A phenylalanine lay among the helices of the target site, with aliphatic side chains beside it and acidic residues around the margin. The target was a MafI family immunity protein from Candidatus Saccharibacteria, possibly a single domain of it, and the binder was an 86-residue minibinder that faced it with two helices. Nothing was measured in the laboratory: structures and outcomes alike were computed.

Target sequence: MSLTKAIQDYIDKSPYLTNIDVELATMFNDVGEWAVALEHICTILAANGCVLSSQEMAELESLIDKTKKIEYEDFDDAFLNAVKEVSNIHSSRTSV

Starting binder sequence: MSREEELREDLLREFVEPLGDAGKEARGNPELRAQFRRMATSILRQGVEVVDVIAASGEDDEALKEEFKETAREQIEALREAIRRN

Here is the predicted structure of the unmutated complex.
């Protein structure tokens, strides 16, 4: 499955992205700017305080890893770290 | 629709098509693609930041919204102009 198809599937399956968020991520993905699409997705997930399941987080990390292997310098890890911080805080609170 | 989502719609809707066009136009030139990526990421982060500021203040700051939009329009047009020259 192509990276573009995989990213689009993630966007389409997300219960967190709606309306303008979906359109922007889809547009960047369609023009082949995978890192920008993933950075925007992360920005919205973090801004909305979205707590991802382990599977949703693993899928996101996999897409980012694939993007980095194709475009070495393009994705800024700060965006992923912001999403992880939200999920880790809520997961830690729930576990305790 | 949440207030933050409504604000993102208000601030960013007009840029979907021009950003898509600029991204397509930059594809043939690695340096222009890199410029597009930096510009697009900057515009989107600034838009989310403006949403946060307005939501936190509780007041609809139309001047701040328009300042963001004018800046974003100028950045996109400058890049598209640079693309046309290459």
């Amino acid at each position: 499955m192509s990276l573009t198809k995989a990213i689009q599937d993630y966007i389409d399956k997300s219960p967190y992205l709606t309306n303008i968020d979906v359109e922007l991520a889809t547009m960047f993905n369609d023009v082949g700017e995978w890192a920008v699409a993933l950075e925007h997705i992360c920005t919205i997930l973090a801004a909305n305080g979205c707590v991802l399941s382990s599977q949703e987080m693993a899928e996101l990390e996999s897409l980012i890893d694939k993007t980095k292997k194709i475009e070495y310098e393009d994705f800024d890890d700060a965006f992923l770290n912001a999403v992880k911080e939200v999920s880790n805080i809520h997961s830690s609170r729930t576990s305790v | 629709m949440s207030r933050e989502e409504e604000l993102r719609e208000d601030l960013l809707r007009e840029f979907v098509e021009p950003l898509g066009d600029a991204g397509k136009e930059a594809r043939g030139n690695p340096e222009l693609r890199a410029q597009f990526r930096r510009m697009a990421t900057s515009i989107l982060r600034q838009g989310v930041e403006v949403v946060d500021v307005i939501a936190a203040s509780g007041e609809d700051d139309e001047a701040l919204k328009e300042e963001f939009k004018e800046t974003a329009r100028e950045q996109i047009e400058a890049l598209r102009e640079a693309i046309r020259r290459n």

Each variant was built on, and compared with, the best design up to that point, called the parent sequence. All substitutions were in the binder.

When Arg37 to His was introduced in the second helix, predicted binding was essentially unchanged, and the parent sequence was kept. The arginine had formed salt bridges with the target's Glu33, Glu71 and Asp74. Histidine gave these up, but stayed against the target's Val36 and hydrogen-bonded to its Glu39 and Glu73. This acidic margin apparently accepted more than one kind of polar partner.

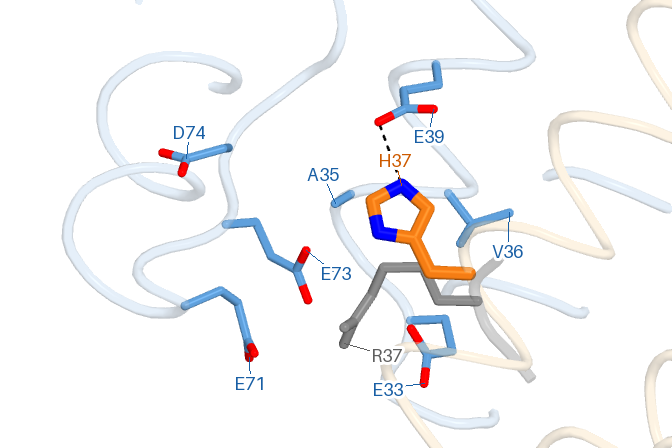
Arg37 to His, with the old side chain in gray, the new one in orange and target residues, including Glu33, Val36, Glu39 and Asp74, in blue. The close-ups each come from a single predicted structure, whose polar contacts are dashed; some don't hold up in repeat predictions, and the text doesn't count them.

The variant carrying Phe36 to Val, in the same helix, was expected to bind far more loosely than the parent sequence and was discarded. The ring had rested against the target's Phe28 and Glu33. With valine, no reliable complex emerged, so new contacts could not be assigned, but a short branched side chain probably could not fill the ring's place.

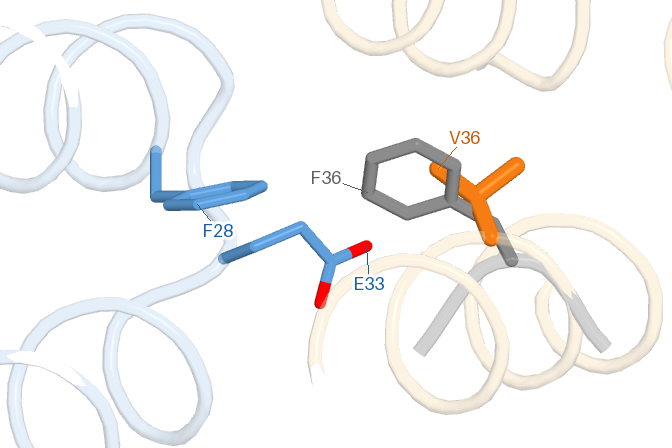
Phe36 to Val, with the variant laid onto the earlier design's pose beside the target's Phe28 and Glu33.

With Thr41 to Tyr and Arg45 to Phe in place, both in the second helix, computed binding was about the same, and neither was retained. Tyrosine preserved the threonine's hydrogen bond to the target's Glu39 and lay against that residue and Val36 instead of Phe79. Phenylalanine met the target's Phe79 as the arginine had. The larger rings were accommodated without evident benefit.

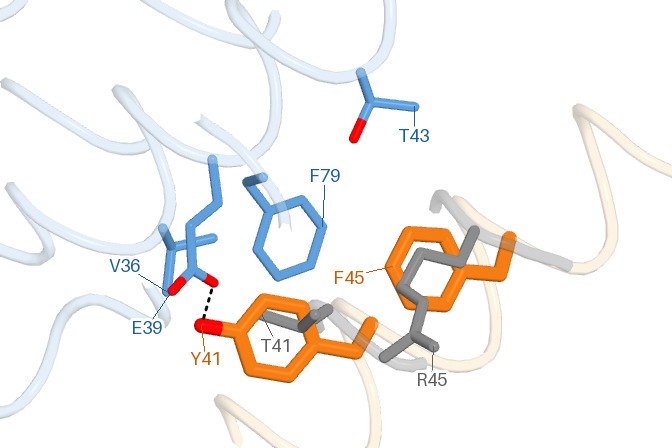
Thr41 to Tyr and Arg45 to Phe, near the target's Val36, Glu39, Thr43 and Phe79.

Introducing Val16 to Trp in the first helix was predicted to lower binding sharply, and the substitution was dropped. Valine had sat against the target's Leu24 and Met27, whereas tryptophan met Leu24 and Glu23. The binder's Arg13 also lost the target's Ile20, suggesting that the bulky indole disturbed a close fit along this helix.

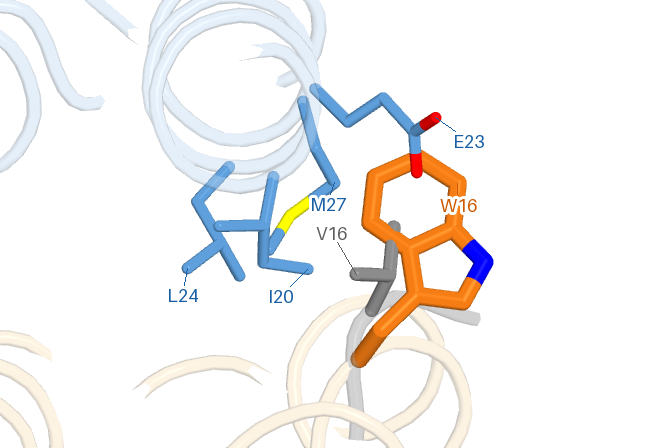
Val16 to Trp, with the target's Ile20, Glu23, Leu24 and Met27.

For Leu12 to Ala in the first helix together with Ala40 to Phe in the second, the predicted verdict was a large loss, and the pair was rejected. Leu12 had covered the target's Leu24, and Ala40 had lain against its Phe28. The variant could not be placed with confidence. A cavity at the first position or crowding at the second could have been responsible.

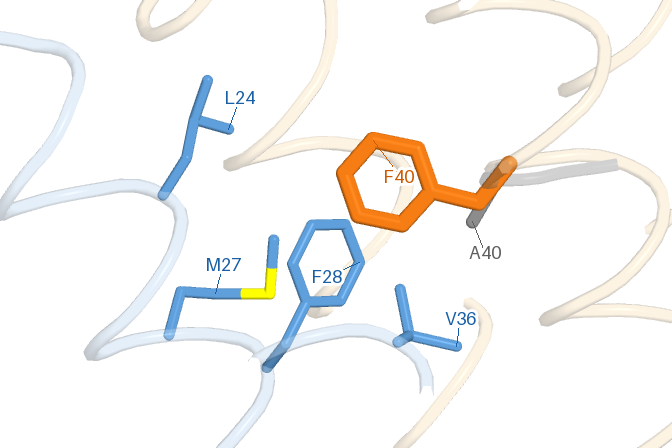
Ala40 to Phe, with the variant laid onto the earlier design's pose near the target's Leu24, Met27, Phe28 and Val36.

When Glu5 to Leu was introduced near the start of the first helix, predicted binding held level, and the parent sequence stood. Both side chains only grazed the target's Thr18, a loop residue that seemed to offer leucine little surface to bury.

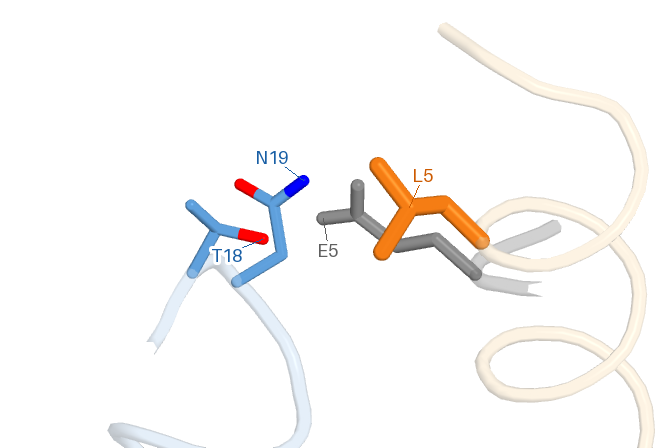
Glu5 to Leu, beside the target's Thr18 and Asn19.

The variant with Phe36 to Arg was modelled as far looser than the parent sequence and was set aside. Arginine formed a salt bridge with the target's Glu33 but lost the contact with Phe28, and the binder's Arg33 lost its hydrogen bond to the backbone of the target's Gly32. As with valine, the likely cost was the missing ring, which a charge pair did not repay.

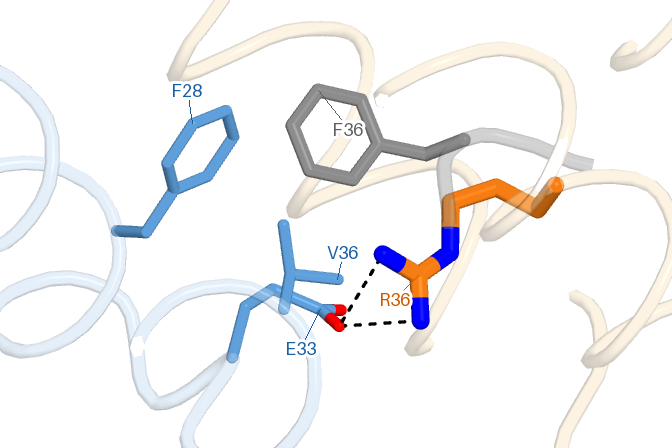
Phe36 to Arg, with the target's Phe28, Glu33 and Val36.

With Arg8 to Gln and Glu9 to Gln in the first helix, predicted binding was weaker, and neither was kept. Arg8 had paired with the target's Asp21 and leaned on its Ile44; Gln8 instead hydrogen-bonded to Thr18 and Asp21 and touched Ile20. Gln9 met the target's Ile20 more fully than the glutamate had. The lost salt bridge was a plausible cause, although the substitutions were not separated.

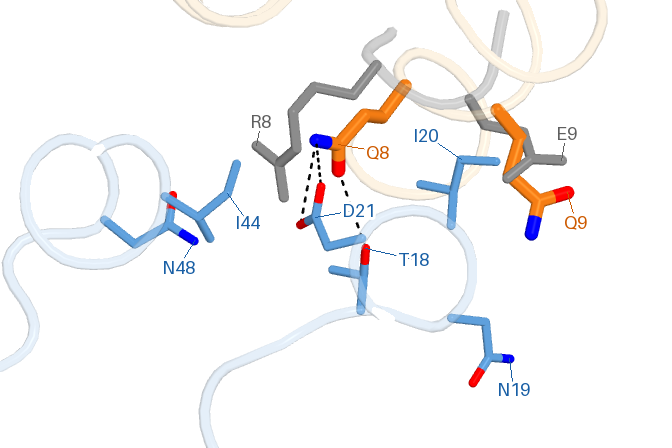
Arg8 to Gln and Glu9 to Gln, near the target's Thr18, Ile20, Asp21 and Ile44.

Introducing Val16 to Ser and Val48 to Lys, one in each helix, was expected to reduce binding, and the pair was abandoned. Serine left the target's Leu24 and Met27 for a hydrogen bond to Glu23. Lysine only brushed the target's Thr43, on which valine had rested. Both exchanged nonpolar packing for a polar group, so either may have contributed.

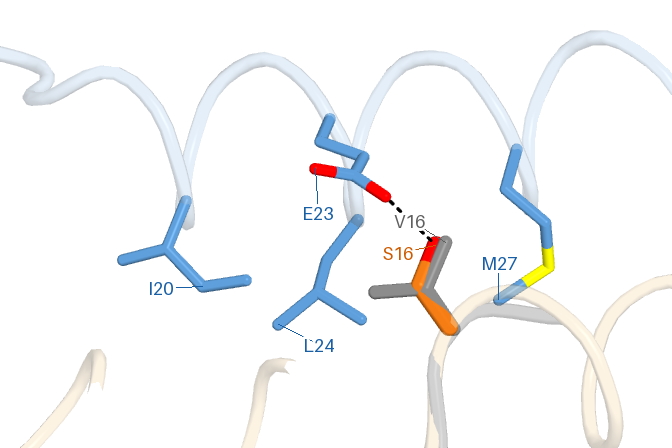
Val16 to Ser, with the target's Ile20, Glu23, Leu24 and Met27.

For Arg27 to Leu, in the loop after the first helix, the predicted verdict was a gain, and this variant became the parent sequence. Both side chains made only glancing contact with the target's Val31. Elsewhere, the binder's Arg45 gained salt bridges to the target's Glu39 and Asp76, while the binder's Arg33 lost its bridge to the target's Glu71. The local contacts did not explain the gain, which may have been indirect.

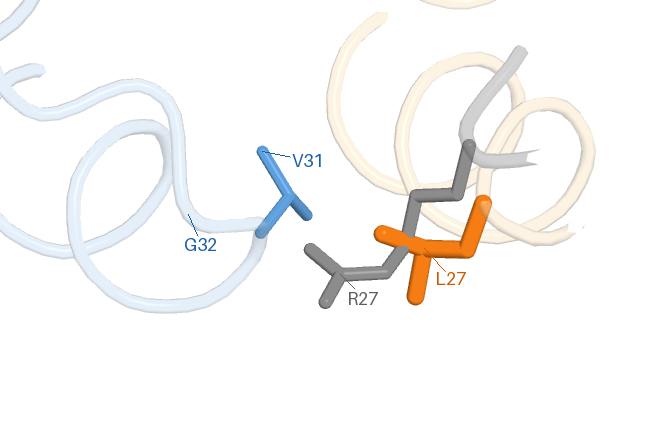
Arg27 to Leu, beside the target's Val31 and Gly32.

When Leu12 to Phe and Ala26 to Val were introduced in the first helix, predicted binding improved, and both were carried into a new parent sequence. Leucine had met only the target's Leu24, whereas phenylalanine spanned Ile20 and Leu24. Position 26 had no persistent target contact with either residue. Broader coverage of the aliphatic patch was an attractive explanation, but a contribution from Val26 could not be excluded.

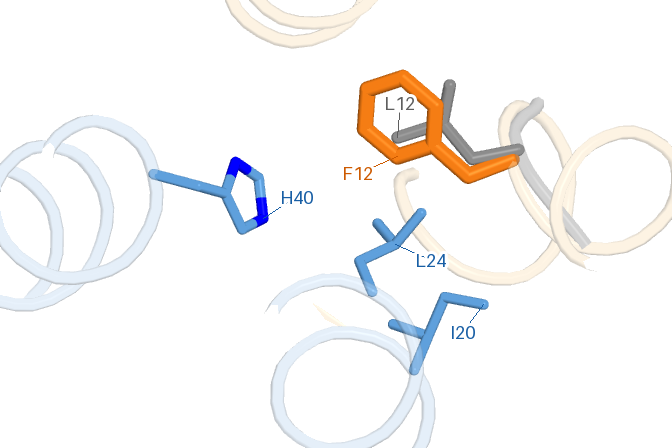
Leu12 to Phe, with the target's Ile20, Leu24 and His40.

The variant carrying Glu9 to Gln and Glu17 to Pro, both in the first helix, was computed to bind on a par with the parent sequence and was not adopted. Gln9 again settled against the target's Ile20, while position 17 stayed clear of the target. Tolerance of Gln9 here pointed to the loss of Arg8 as the earlier problem, though the background differed.

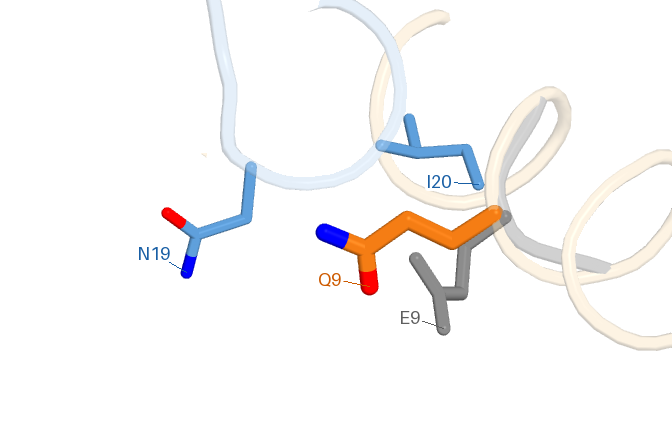
Glu9 to Gln, beside the target's Asn19 and Ile20.

With Met1 to Phe at the amino terminus and Glu5 to Asp nearby, predicted binding was much as before, and the parent sequence remained. Methionine had skimmed the target's Asn19, whereas phenylalanine lay on Thr18. In this parent Glu5 hydrogen-bonded to both of those residues; the shorter aspartate merely rested on Thr18, close to the like charge of the target's Asp21. These peripheral changes apparently mattered little or cancelled out.

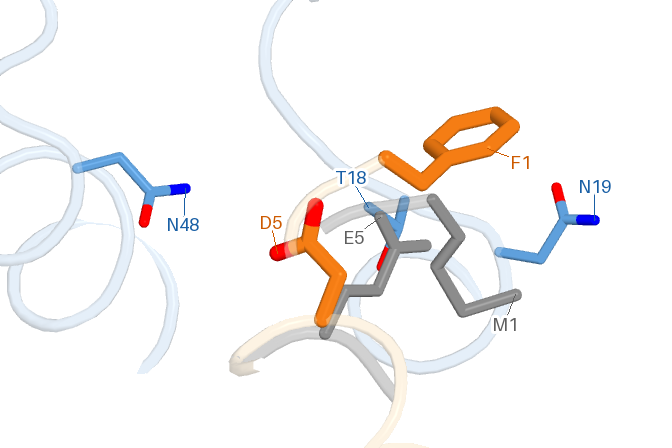
Glu5 to Asp and Met1 to Phe, near the target's Thr18, Asn19 and Asn48.

Introducing Val53 to Thr, farther along the second helix, was predicted to leave binding intact, and it was not retained. Neither of these similarly shaped residues engaged the target consistently. The binder's Arg37 switched from the target's Asp74 to Glu73, again suggesting interchangeable partners at the acidic margin.

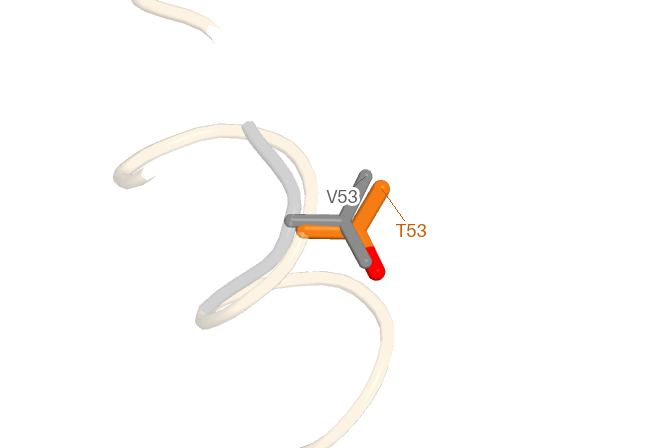
Val53 to Thr, with no target residue close enough to be drawn.

For Arg13 to Ile in the first helix together with Ala40 to Pro in the second, the predicted verdict was a large loss, and both were discarded. Arg13 had lain along the target's Ile20 and paired with its Glu23, while Ala40 faced its Phe28. No dependable binding arrangement was found. Isoleucine could not form that salt bridge, and proline may have distorted the helix, so the cause remained unresolved.

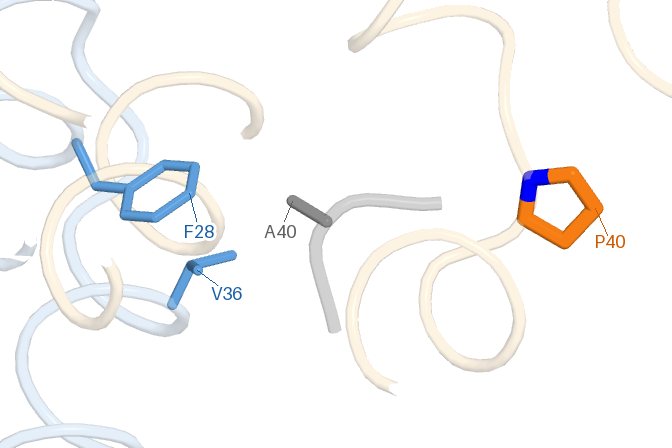
Ala40 to Pro, with the variant laid onto the earlier design's pose near the target's Phe28 and Val36.

When Leu19 to Pro was introduced in the first helix, predicted binding was severely impaired, and the substitution was rejected. In this parent, leucine rested on the target's Met27, whereas proline made no lasting target contact. Lacking an amide hydrogen and following the binder's Pro18, it may also have strained the backbone.

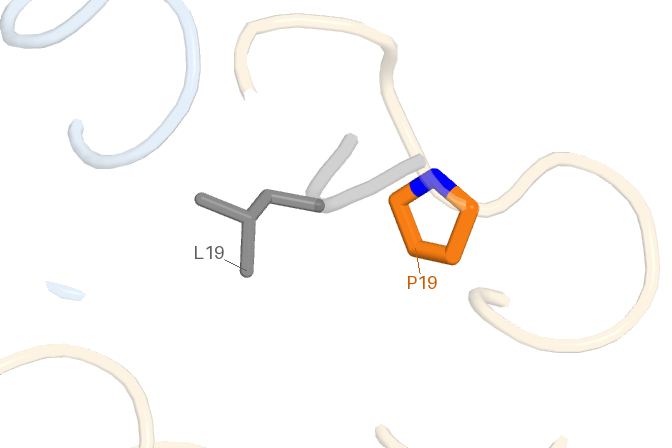
Leu19 to Pro, with the old binder laid onto the new pose and no target residue close enough to be drawn.

The variant with Phe36 to Leu and Leu44 to Lys, both in the second helix, was expected to bind more loosely and was dropped. Leu36 lost the target's Phe28 and scarcely reached its Glu33. Lys44 kept the target's Phe28 and His40 and added Val36 and a salt bridge to Glu39, but gave up Leu24. Reduced nonpolar packing probably outweighed the new charge pair, although the loss could not be apportioned.

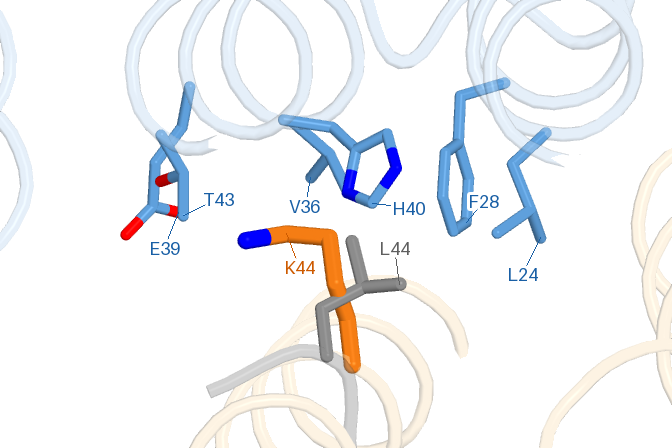
Leu44 to Lys, among the target's Leu24, Phe28, Val36, Glu39 and His40.

With Phe12 to Trp in place, computed binding was weaker, and phenylalanine was kept. Tryptophan preserved the contacts with the target's Ile20 and Leu24 and reached its His40, but the binder's Leu44 came away from the target's Leu24. The indole seemed to exceed the available space, gaining its own contact at a neighbor's expense.

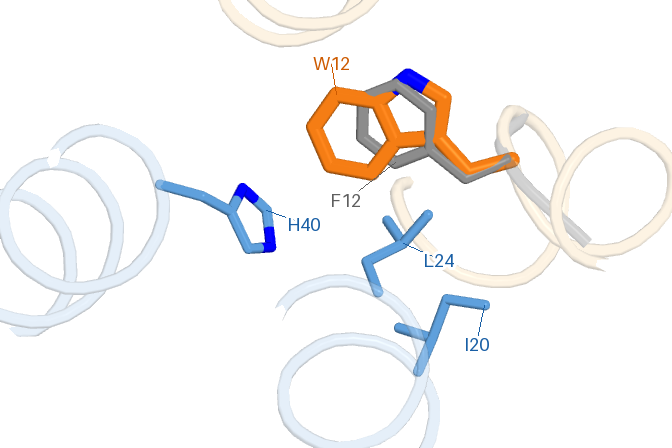
Phe12 to Trp, with the target's Ile20, Leu24 and His40.

Introducing Glu9 to Asp was predicted to leave binding about where it was, and the parent sequence stood. Aspartate lay against the target's Ile20, which glutamate had only skimmed. As with glutamine, closer contact at this edge brought no apparent benefit.

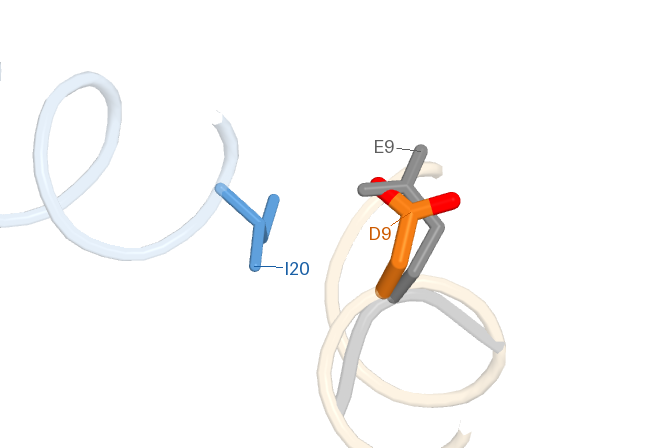
Glu9 to Asp, beside the target's Ile20.

The best design overall therefore carried Leu12 to Phe, Ala26 to Val and Arg27 to Leu. It was predicted to bind far better than the starting design, and its interface was modelled with confidence.

Final binder sequence: MSREEELREDLFREFVEPLGDAGKEVLGNPELRAQFRRMATSILRQGVEVVDVIAASGEDDEALKEEFKETAREQIEALREAIRRN

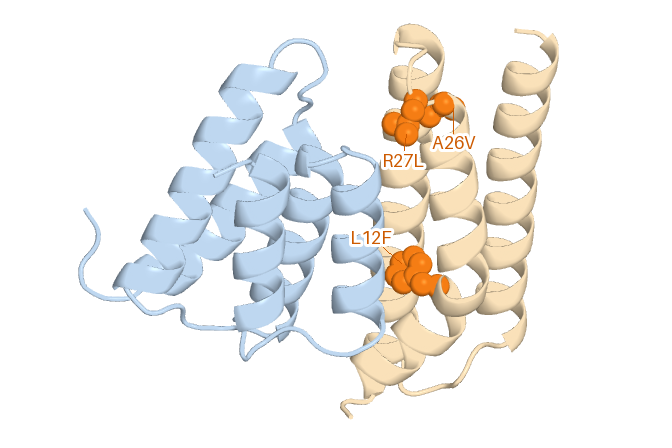
The whole final complex, with the target in pale blue, the binder in pale orange and the side chains that differ from the start as orange spheres.

Taken together, the predictions favored a binder that covered the target's Ile20, Leu24, Met27 and Phe28 with nonpolar side chains of matched size. The clearest preference was for phenylalanine at binder position 36, against the target's Phe28, flanked by a small Ala40 and an aliphatic Leu44, although these two were only changed in pairs. On the first helix, the favored residues were phenylalanine at 12, compact valine at 16 and leucine at 19. Leu27 was favored, and Val26 accompanied Phe12, for reasons their contacts did not reveal.

Around this core, the predictions supported keeping the binder's Arg8 and Arg13 opposite the target's Asp21 and Glu23, again on evidence from paired substitutions. The binder's Arg33, Arg37 and Arg45 met the acidic margin, but positions 37 and 45 tolerated the alternatives tried, as did 5, 9 and 41. The predictions disfavored tryptophan at 12 or 16, proline at the contacting helical positions 19 and possibly 40, and trading nonpolar packing in the core for a salt bridge or hydrogen bond.